User: How can a nanobody grip a site where greasy strand residues lie beside exposed acidic side chains? The target is a DUF5640 domain-containing protein from Paenibacillaceae.

Target sequence: MSKLRALFMFIGILFAISGCTQKNEDLIIGNWVGDQASQKFGVIEELSQYNYLEITNTEVIIKNFVYLMQDNKMVMEFSDGEKQMKYELINKNHITINNKRYTIDLKKNEMTIKNENVELHYKKEGK

Starting nanobody: DVQLQASGGGSVQAGGSLRLSCVASQNIESLAMMGWYRQVPGSQRERVALIFNLFAESAGSVEGRFTISRDNAKNSIYLQMNNLKPEDSAVYYCRAVKLDEYWGQGTQVTVSS

Modelled complex:
């Protein structure tokens, strides 16, 4: 009896904790199209080398694409290479990606990720 | 329009090296992407390597053996091909994308066993 009630309470707590972060997880999850990455001489940030993010519950897949005109339609052509990175939303304004800390401004359809070296702007694809 | 001239092909024995060059008719810093592709008769073109600004990648089939590089001052990209194998024999084409795609005329690479 008591152990079974504690198990339900533990499951409920996990669900509530997930619910508390669910709003941010809902906002960040999806495909994000960035500006062309800007590079500064002598400053290299791995994240800025990619212009497309696929974000799931636990990971970011970073990709590159170019716009290509095919048959009078603009399409995305992706490179073969992709890289998988772990991320963690620390709080509303901070995220780690591949163990590097960034400031994040996350909105429904727009996201800005920045540190002292870069400021990356994304728009959510399909929304 | 972007015009591309590929060169540097030739014949080499297996294990050898070649360096391909591709010269663009305009400033390559204005291009979204450049790359190298190869084709054997009867097959589709295969992507070999790409370069996006400072990011570069090579296809898994040539990983560790082929390296793409860029020289903005010469409006050129290069493909350094090391440890060549007979299956690398193909016509190699360079490609550029600035919304439209542009292709060089190709350069033949022949690797004998």

Expert: It has to cover the nonpolar surface while giving the charges partners. Every structure and binding effect here is computed, and none is measured. Numbering runs sequentially along each chain, not by an antibody scheme.

At the start, binder A32, F52 and V97 gather around target V66, while binder L99 pairs its backbone with target M69. Binder R47 forms salt bridges with target E77 and D80, and binder R95 also reaches E77. Each mutant is compared with the parent sequence, meaning the best design so far.

User: Explain what A32F+F52Y does to binding.

Expert: It is predicted to impair binding severely. In the parent sequence, A32 in CDR1 touches target V66, and F52 in CDR2 lies against target N64, V66 and S79. The mutant has no reliable placement. Both side chains grow, so crowding is plausible, but neither change can be blamed alone.

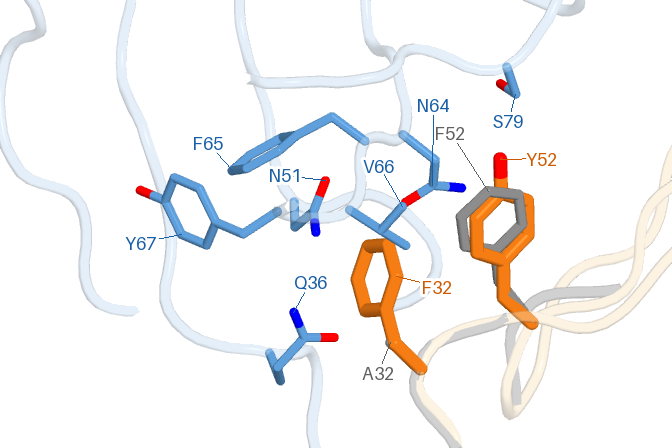
A32F+F52Y overlaid on the parent pose near target N64, V66 and S79, with old side chains gray, new ones orange and target residues blue. Here and below, any dashes link polar atoms that lie close in one sampled model; only those that persist from model to model count as bonds in the text.

User: How would A32M+V97Y change the interaction?

Expert: It would be expected to weaken it greatly. Binder A32 and the CDR3 residue V97 both meet target V66, and V97 also covers target L68. No dependable pose emerges with the larger residues, which again suggests limited room around V66.

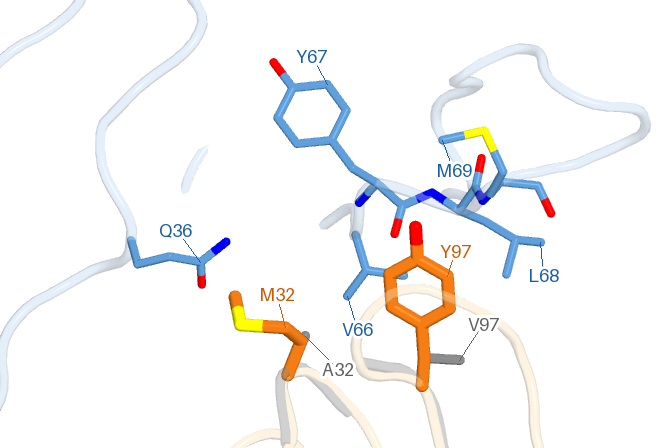
A32M+V97Y overlaid on the parent pose beside target V66 and L68.

User: Up, down or flat: how does D100Y affect binding?

Expert: About flat, by prediction. D100 in CDR3 only grazes target L68 and M69, whereas tyrosine rests against M69. Elsewhere, binder M33 and F55 gain contact with target V66 and Q49, but binder F52 and L99 lose target S79 and Y67, respectively. These shifts may cancel, and D100 stays.

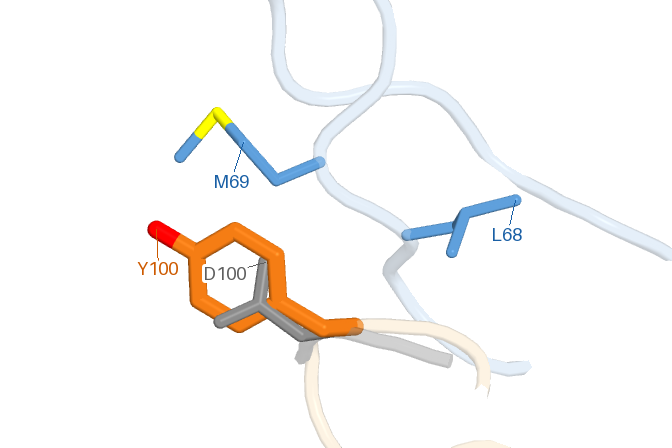
D100Y with target L68 and M69.

User: What does E101V do to affinity?

Expert: It reduces the predicted affinity. E101 in CDR3 leans against target L68, and with valine the binding geometry becomes uncertain. A hydrophobic neighbour might seem to invite valine, but glutamate's reach or charge may matter more.

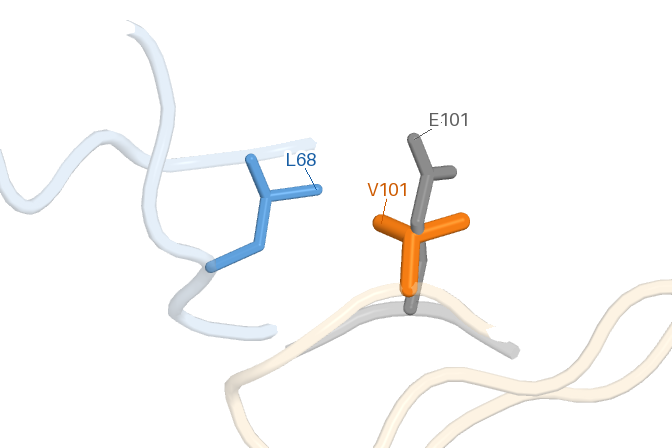
E101V beside target L68.

User: How does E57T+R95N alter recognition of the target?

Expert: Modelled recognition worsens sharply. E57 in CDR2 hydrogen-bonds to the backbone of target D80 and G81, despite D80's like charge, and R95 in CDR3 pairs with target E77. The mutant cannot be placed reliably. Shorter, neutral side chains probably sacrifice these polar links, though their separate costs are unknown.

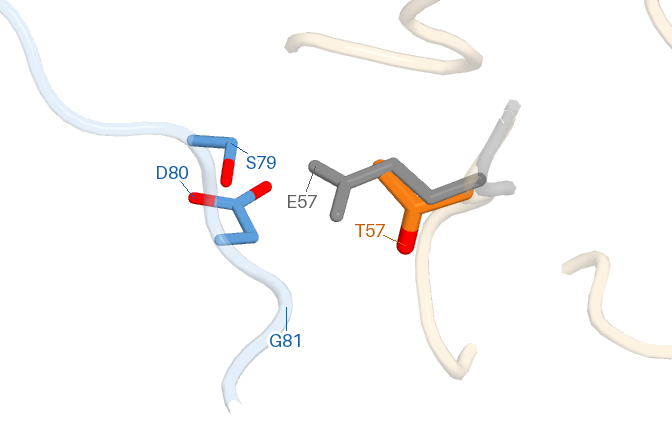
E57T overlaid on the parent pose near target S79, D80 and G81.

User: Explain the effect of L54Y+E101L on binding.

Expert: Computed binding is badly impaired. L54 in CDR2 has no stable partner in the parent sequence, while binder E101 meets target L68. The mutant's pose is unresolved. This fits the cost of a hydrophobic residue at 101 seen with E101V, although the tyrosine may contribute.

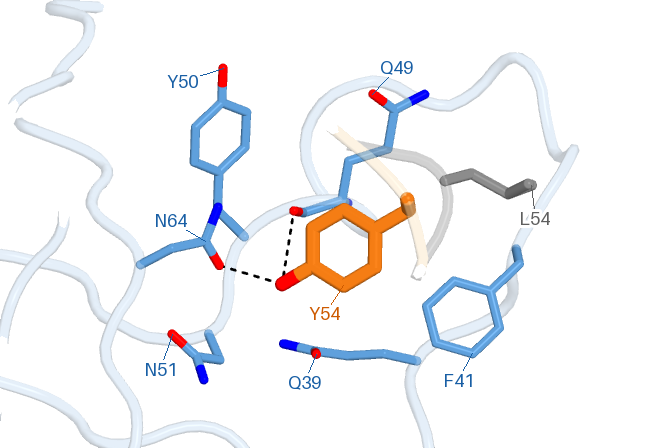
L54Y with target Q39, Q49 and Y50.

User: How would N53L+E101L change the interaction?

Expert: It would be far weaker, according to the prediction. N53 in CDR2 just brushes target Q39, and the glutamate beside target L68 is again replaced. No trustworthy pose results. E101L is the shared suspect, but neither mutant isolates it.

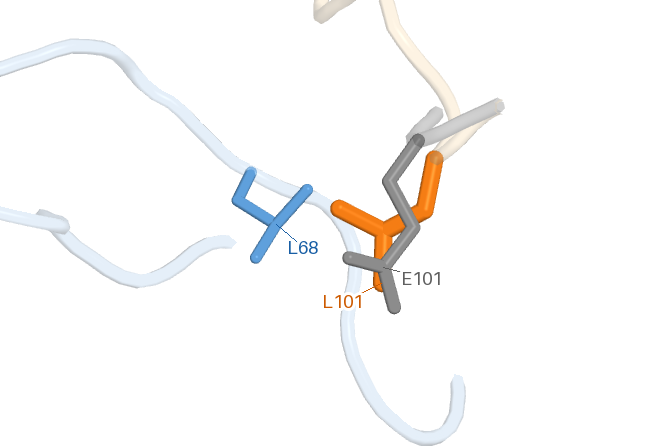
E101L overlaid on the parent pose beside target L68.

User: Is binding up, down or flat with L54N+V97G?

Expert: Far down in the prediction, with no settled pose. Binder L54 lacks a steady contact, whereas V97 covers target V66 and L68. Glycine removes that side chain and loosens the backbone, a likely cause that cannot be separated from L54N.

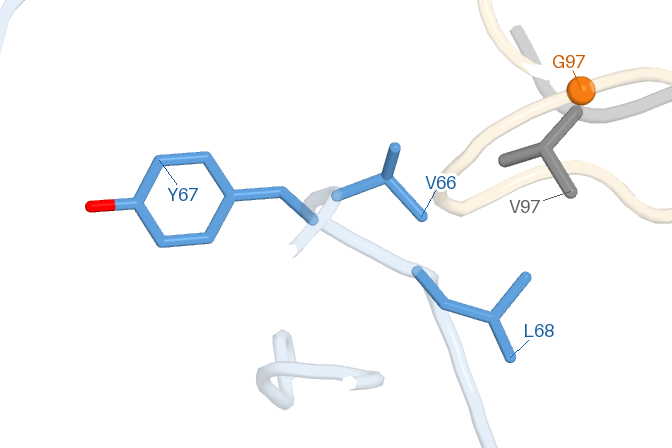
V97G overlaid on the parent pose near target V66, Y67 and L68.

User: What does F55V+K98N do to affinity?

Expert: It raises the predicted affinity, and both changes enter the parent sequence. F55 in CDR2 touches target Y50, while the smaller valine fits against both Q49 and Y50. In CDR3, K98 has no lasting contact, and asparagine only skims target Y67.

Binder M33 gains target V66 and S79, and binder F52 trades target S79 for N51. Binder A32 and L99 lose their packing against target V66 and M69, respectively. The benefit may come from this broader resettling, so neither change earns sole credit.

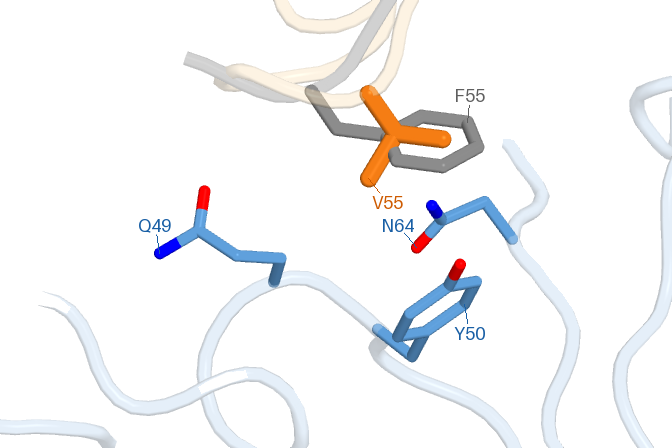
F55V with target Q49, Y50 and N64.

User: How does V55L+R95N alter recognition?

Expert: Predicted recognition becomes much worse, without a credible pose. Binder V55 sits against target Q49 and Y50, and leucine may fit differently. However, both mutants containing R95N fare very poorly, which points toward the salt bridge to target E77 without proving its role.

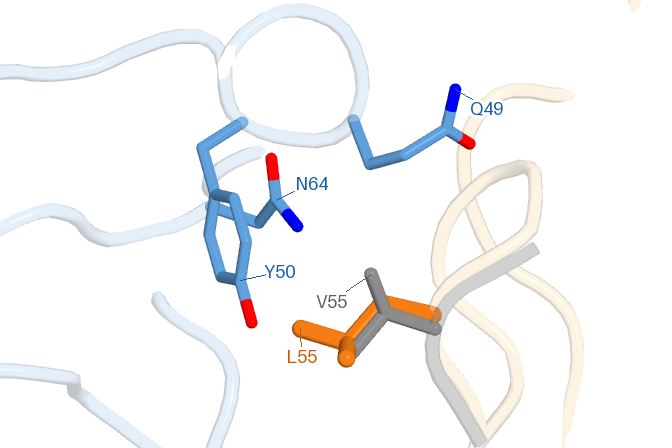
V55L overlaid on the parent pose near target Q49 and Y50.

User: Explain what L50N does to binding.

Expert: It impairs modelled binding. L50 in CDR2 rests on target S79, whereas asparagine scarcely reaches S79 or D80. Binder R47 moves against target D80 but loses its salt bridge to E77, and binder E57 loses a hydrogen bond to target S79. Leucine may therefore help position the surrounding polar contacts.

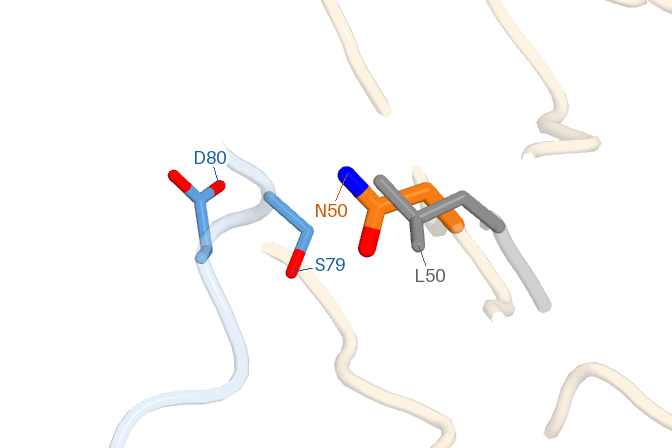
L50N beside target S79 and D80.

User: How would F52I change the interaction?

Expert: It is predicted to strengthen it, and F52I joins the parent sequence. Isoleucine keeps the ring's contacts with target N64, F65 and V66 while giving up N51. Binder A32 regains target V66, and binder R47 hydrogen-bonds to the backbone of target F78, although other contacts lapse, including binder V97 with target L68. A compact, branched hydrophobe seems to seat better on this strand.

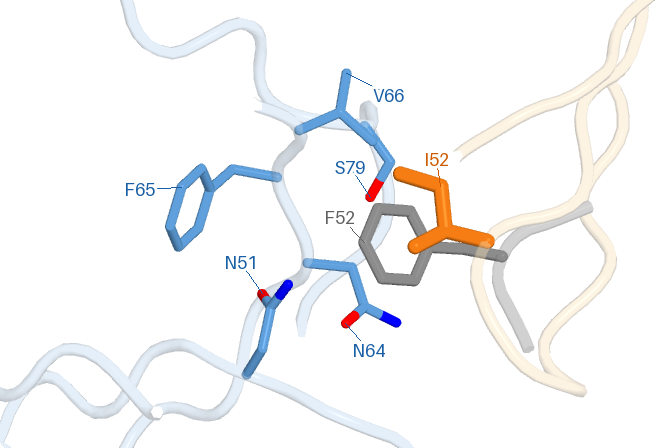
F52I with target N51, N64, F65 and V66.

User: Up, down or flat for A32P+L54G?

Expert: Up, as computed, and both changes carry forward. Proline keeps alanine's contact with target V66. Binder L54 by now lies against target Q49 and makes a backbone hydrogen bond to it, while glycine hardly meets it.

Binder N53 loses its own bond to Q49 and settles against target N64, and binder I52 and E57 gain packing and a hydrogen bond, respectively, at target S79. E57 also leaves the like charge of target D80. Proline may stiffen CDR1 while glycine lets CDR2 adjust, but their effects are not separated.

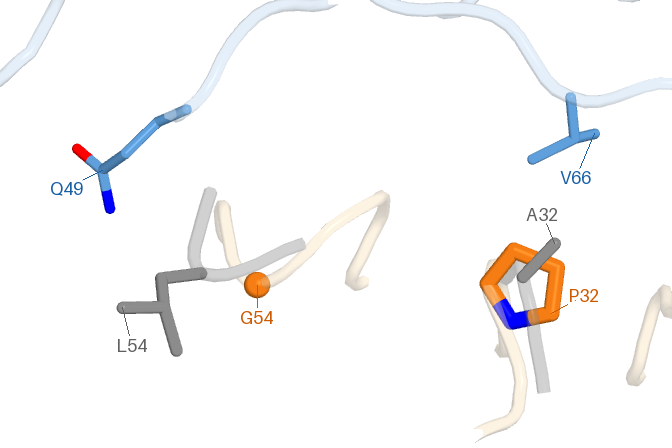
A32P+L54G with target Q49 and V66.

User: What does L99F do to affinity?

Expert: It leaves predicted affinity about the same, so L99 stays. Both residues lie against target Y67 and pair with the backbone of target M69. Phenylalanine adds a backbone bond to Y67 and contact with target M74. The contacts do not explain why this brings no clear gain.

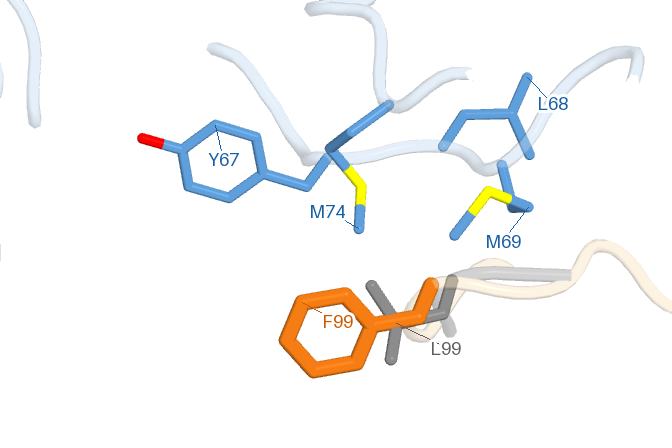
L99F with target Y67, M69 and M74.

User: How does E57S+R95H alter recognition?

Expert: Computed recognition deteriorates greatly, and the pose becomes uncertain. Binder E57 now hydrogen-bonds to target S79 and the G81 backbone, while binder R95 pairs with target E77. Serine is short and histidine mostly neutral, so they probably cannot maintain those links. Either change could dominate.

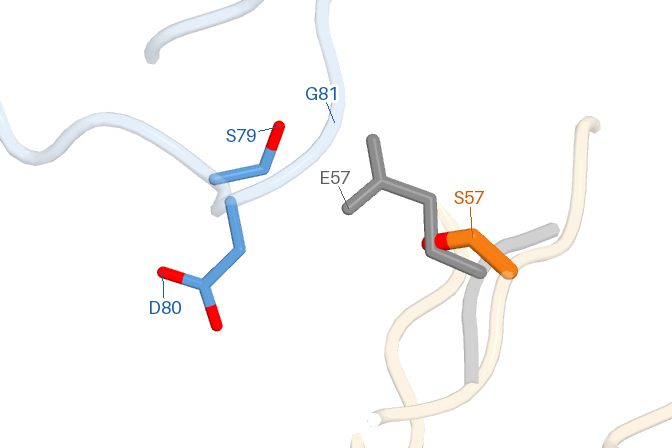
E57S overlaid on the parent pose near target S79, D80 and G81.

User: Explain what D100L does to binding.

Expert: Expected binding is essentially unchanged, and the change is not kept. Leucine, like aspartate, only brushes target L68 and M69. Together with D100Y, this suggests a tolerant position at the edge of the interface.

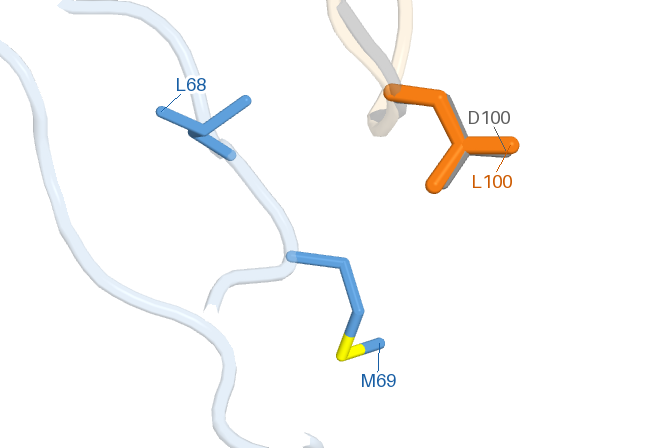
D100L beside target L68 and M69.

User: How would L50D+N53R change the interaction?

Expert: It would weaken it drastically, by prediction. Aspartate keeps little of leucine's contact with target S79 and brings negative charge toward an acidic region. Arginine retains asparagine's contacts with target N64 and reaches N51, but bonds to the backbone of target S48 instead of F65. Binder I52 loses target F65 and V66, and binder R47 loses its bond to target F78. Together the changes appear to pull CDR2 away from the strand.

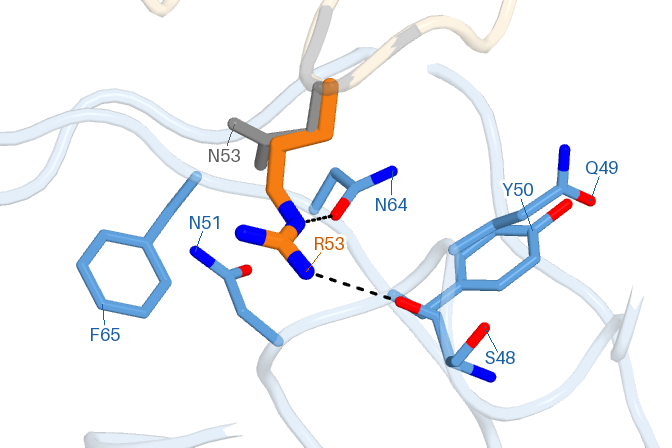
N53R with target S48, N51, N64 and F65.

User: Does M33Q send binding up, down or neither?

Expert: Steeply down in the prediction. M33 in CDR1 lies against target V66, and the glutamine mutant finds no convincing pose. The two side chains are similar in length, so placing a polar amide against a nonpolar valine is the likely problem.

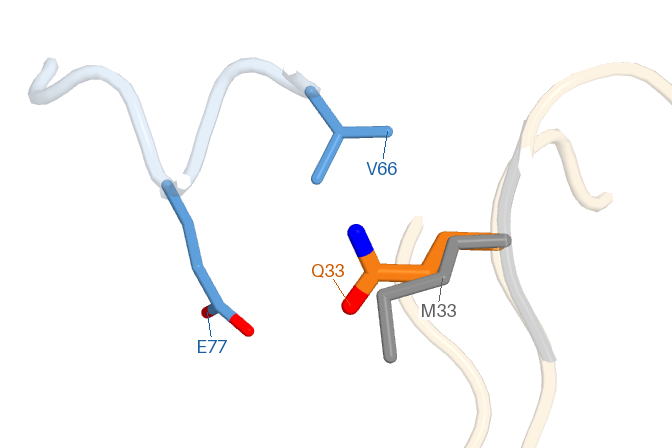
M33Q overlaid on the parent pose near target V66 and E77.

User: What does L31M+V97A do to affinity?

Expert: It reduces the modelled affinity. Position 31 in CDR1 makes no steady contact with either side chain. Binder V97 covers target V66 and L68, but alanine merely grazes L68, and binder E101 loses L68 too. Binder E57 also gives up its bond to target S79 and nears D80's like charge. Lost packing probably outweighs a new backbone bond between binder L99 and target Y67, although V97A is not isolated.

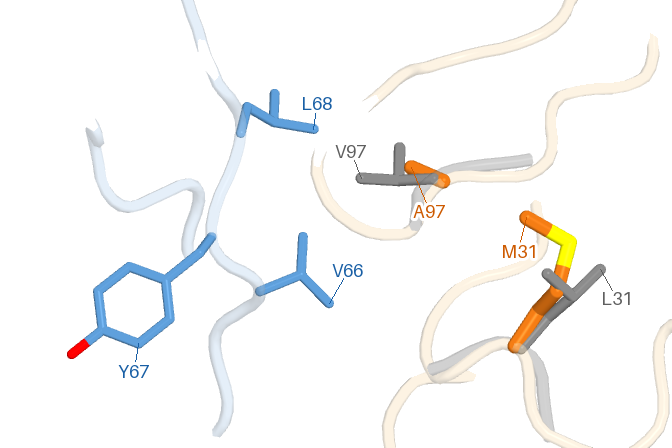
L31M+V97A with target V66, Y67 and L68.

User: Which design is best overall?

Expert: The one carrying A32P+F52I+L54G+F55V+K98N. It is predicted to bind far better than the starting nanobody, with a confidently modelled interface.

Final sequence: DVQLQASGGGSVQAGGSLRLSCVASQNIESLPMMGWYRQVPGSQRERVALIINGVAESAGSVEGRFTISRDNAKNSIYLQMNNLKPEDSAVYYCRAVNLDEYWGQGTQVTVSS

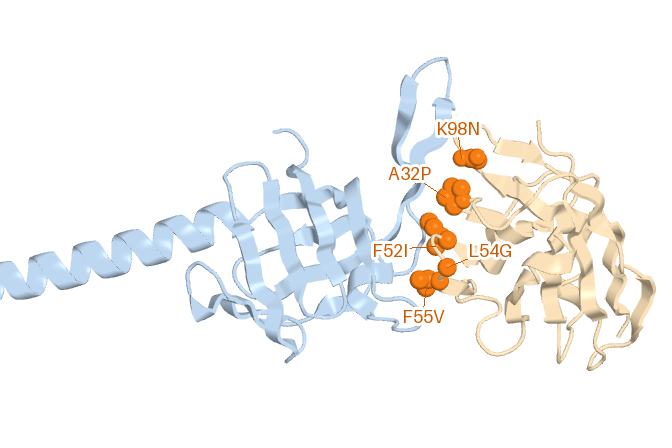
The final complex, with the target pale blue, the binder pale orange and side chains that differ from the start as orange spheres.

User: What does this target want from a binder?

Expert: The predictions favor closely fitting nonpolar side chains over target V66 and L68: binder P32, M33, I52 and V97. Single changes support methionine over glutamine at 33 and isoleucine over phenylalanine at 52. P32, G54, V55 and N98 are supported only as members of pairs.

Along target E77 to G81, they favor positive charge from binder R47 and R95, hydrogen bonding from E57, and leucine at 50 against target S79. Binder N53 bonds to target N64 and F65, V55 meets target Q49 and Y50, and L99 pairs its backbone with target M69. Positions 99 and 100 tolerate the replacements tried.

They disfavor polar residues at 33 and 50 and hydrophobic replacements for E101. With less certainty, because the changes come in pairs, they also argue against bulk at 32, enlarging or shrinking V97, and giving up R95 or E57.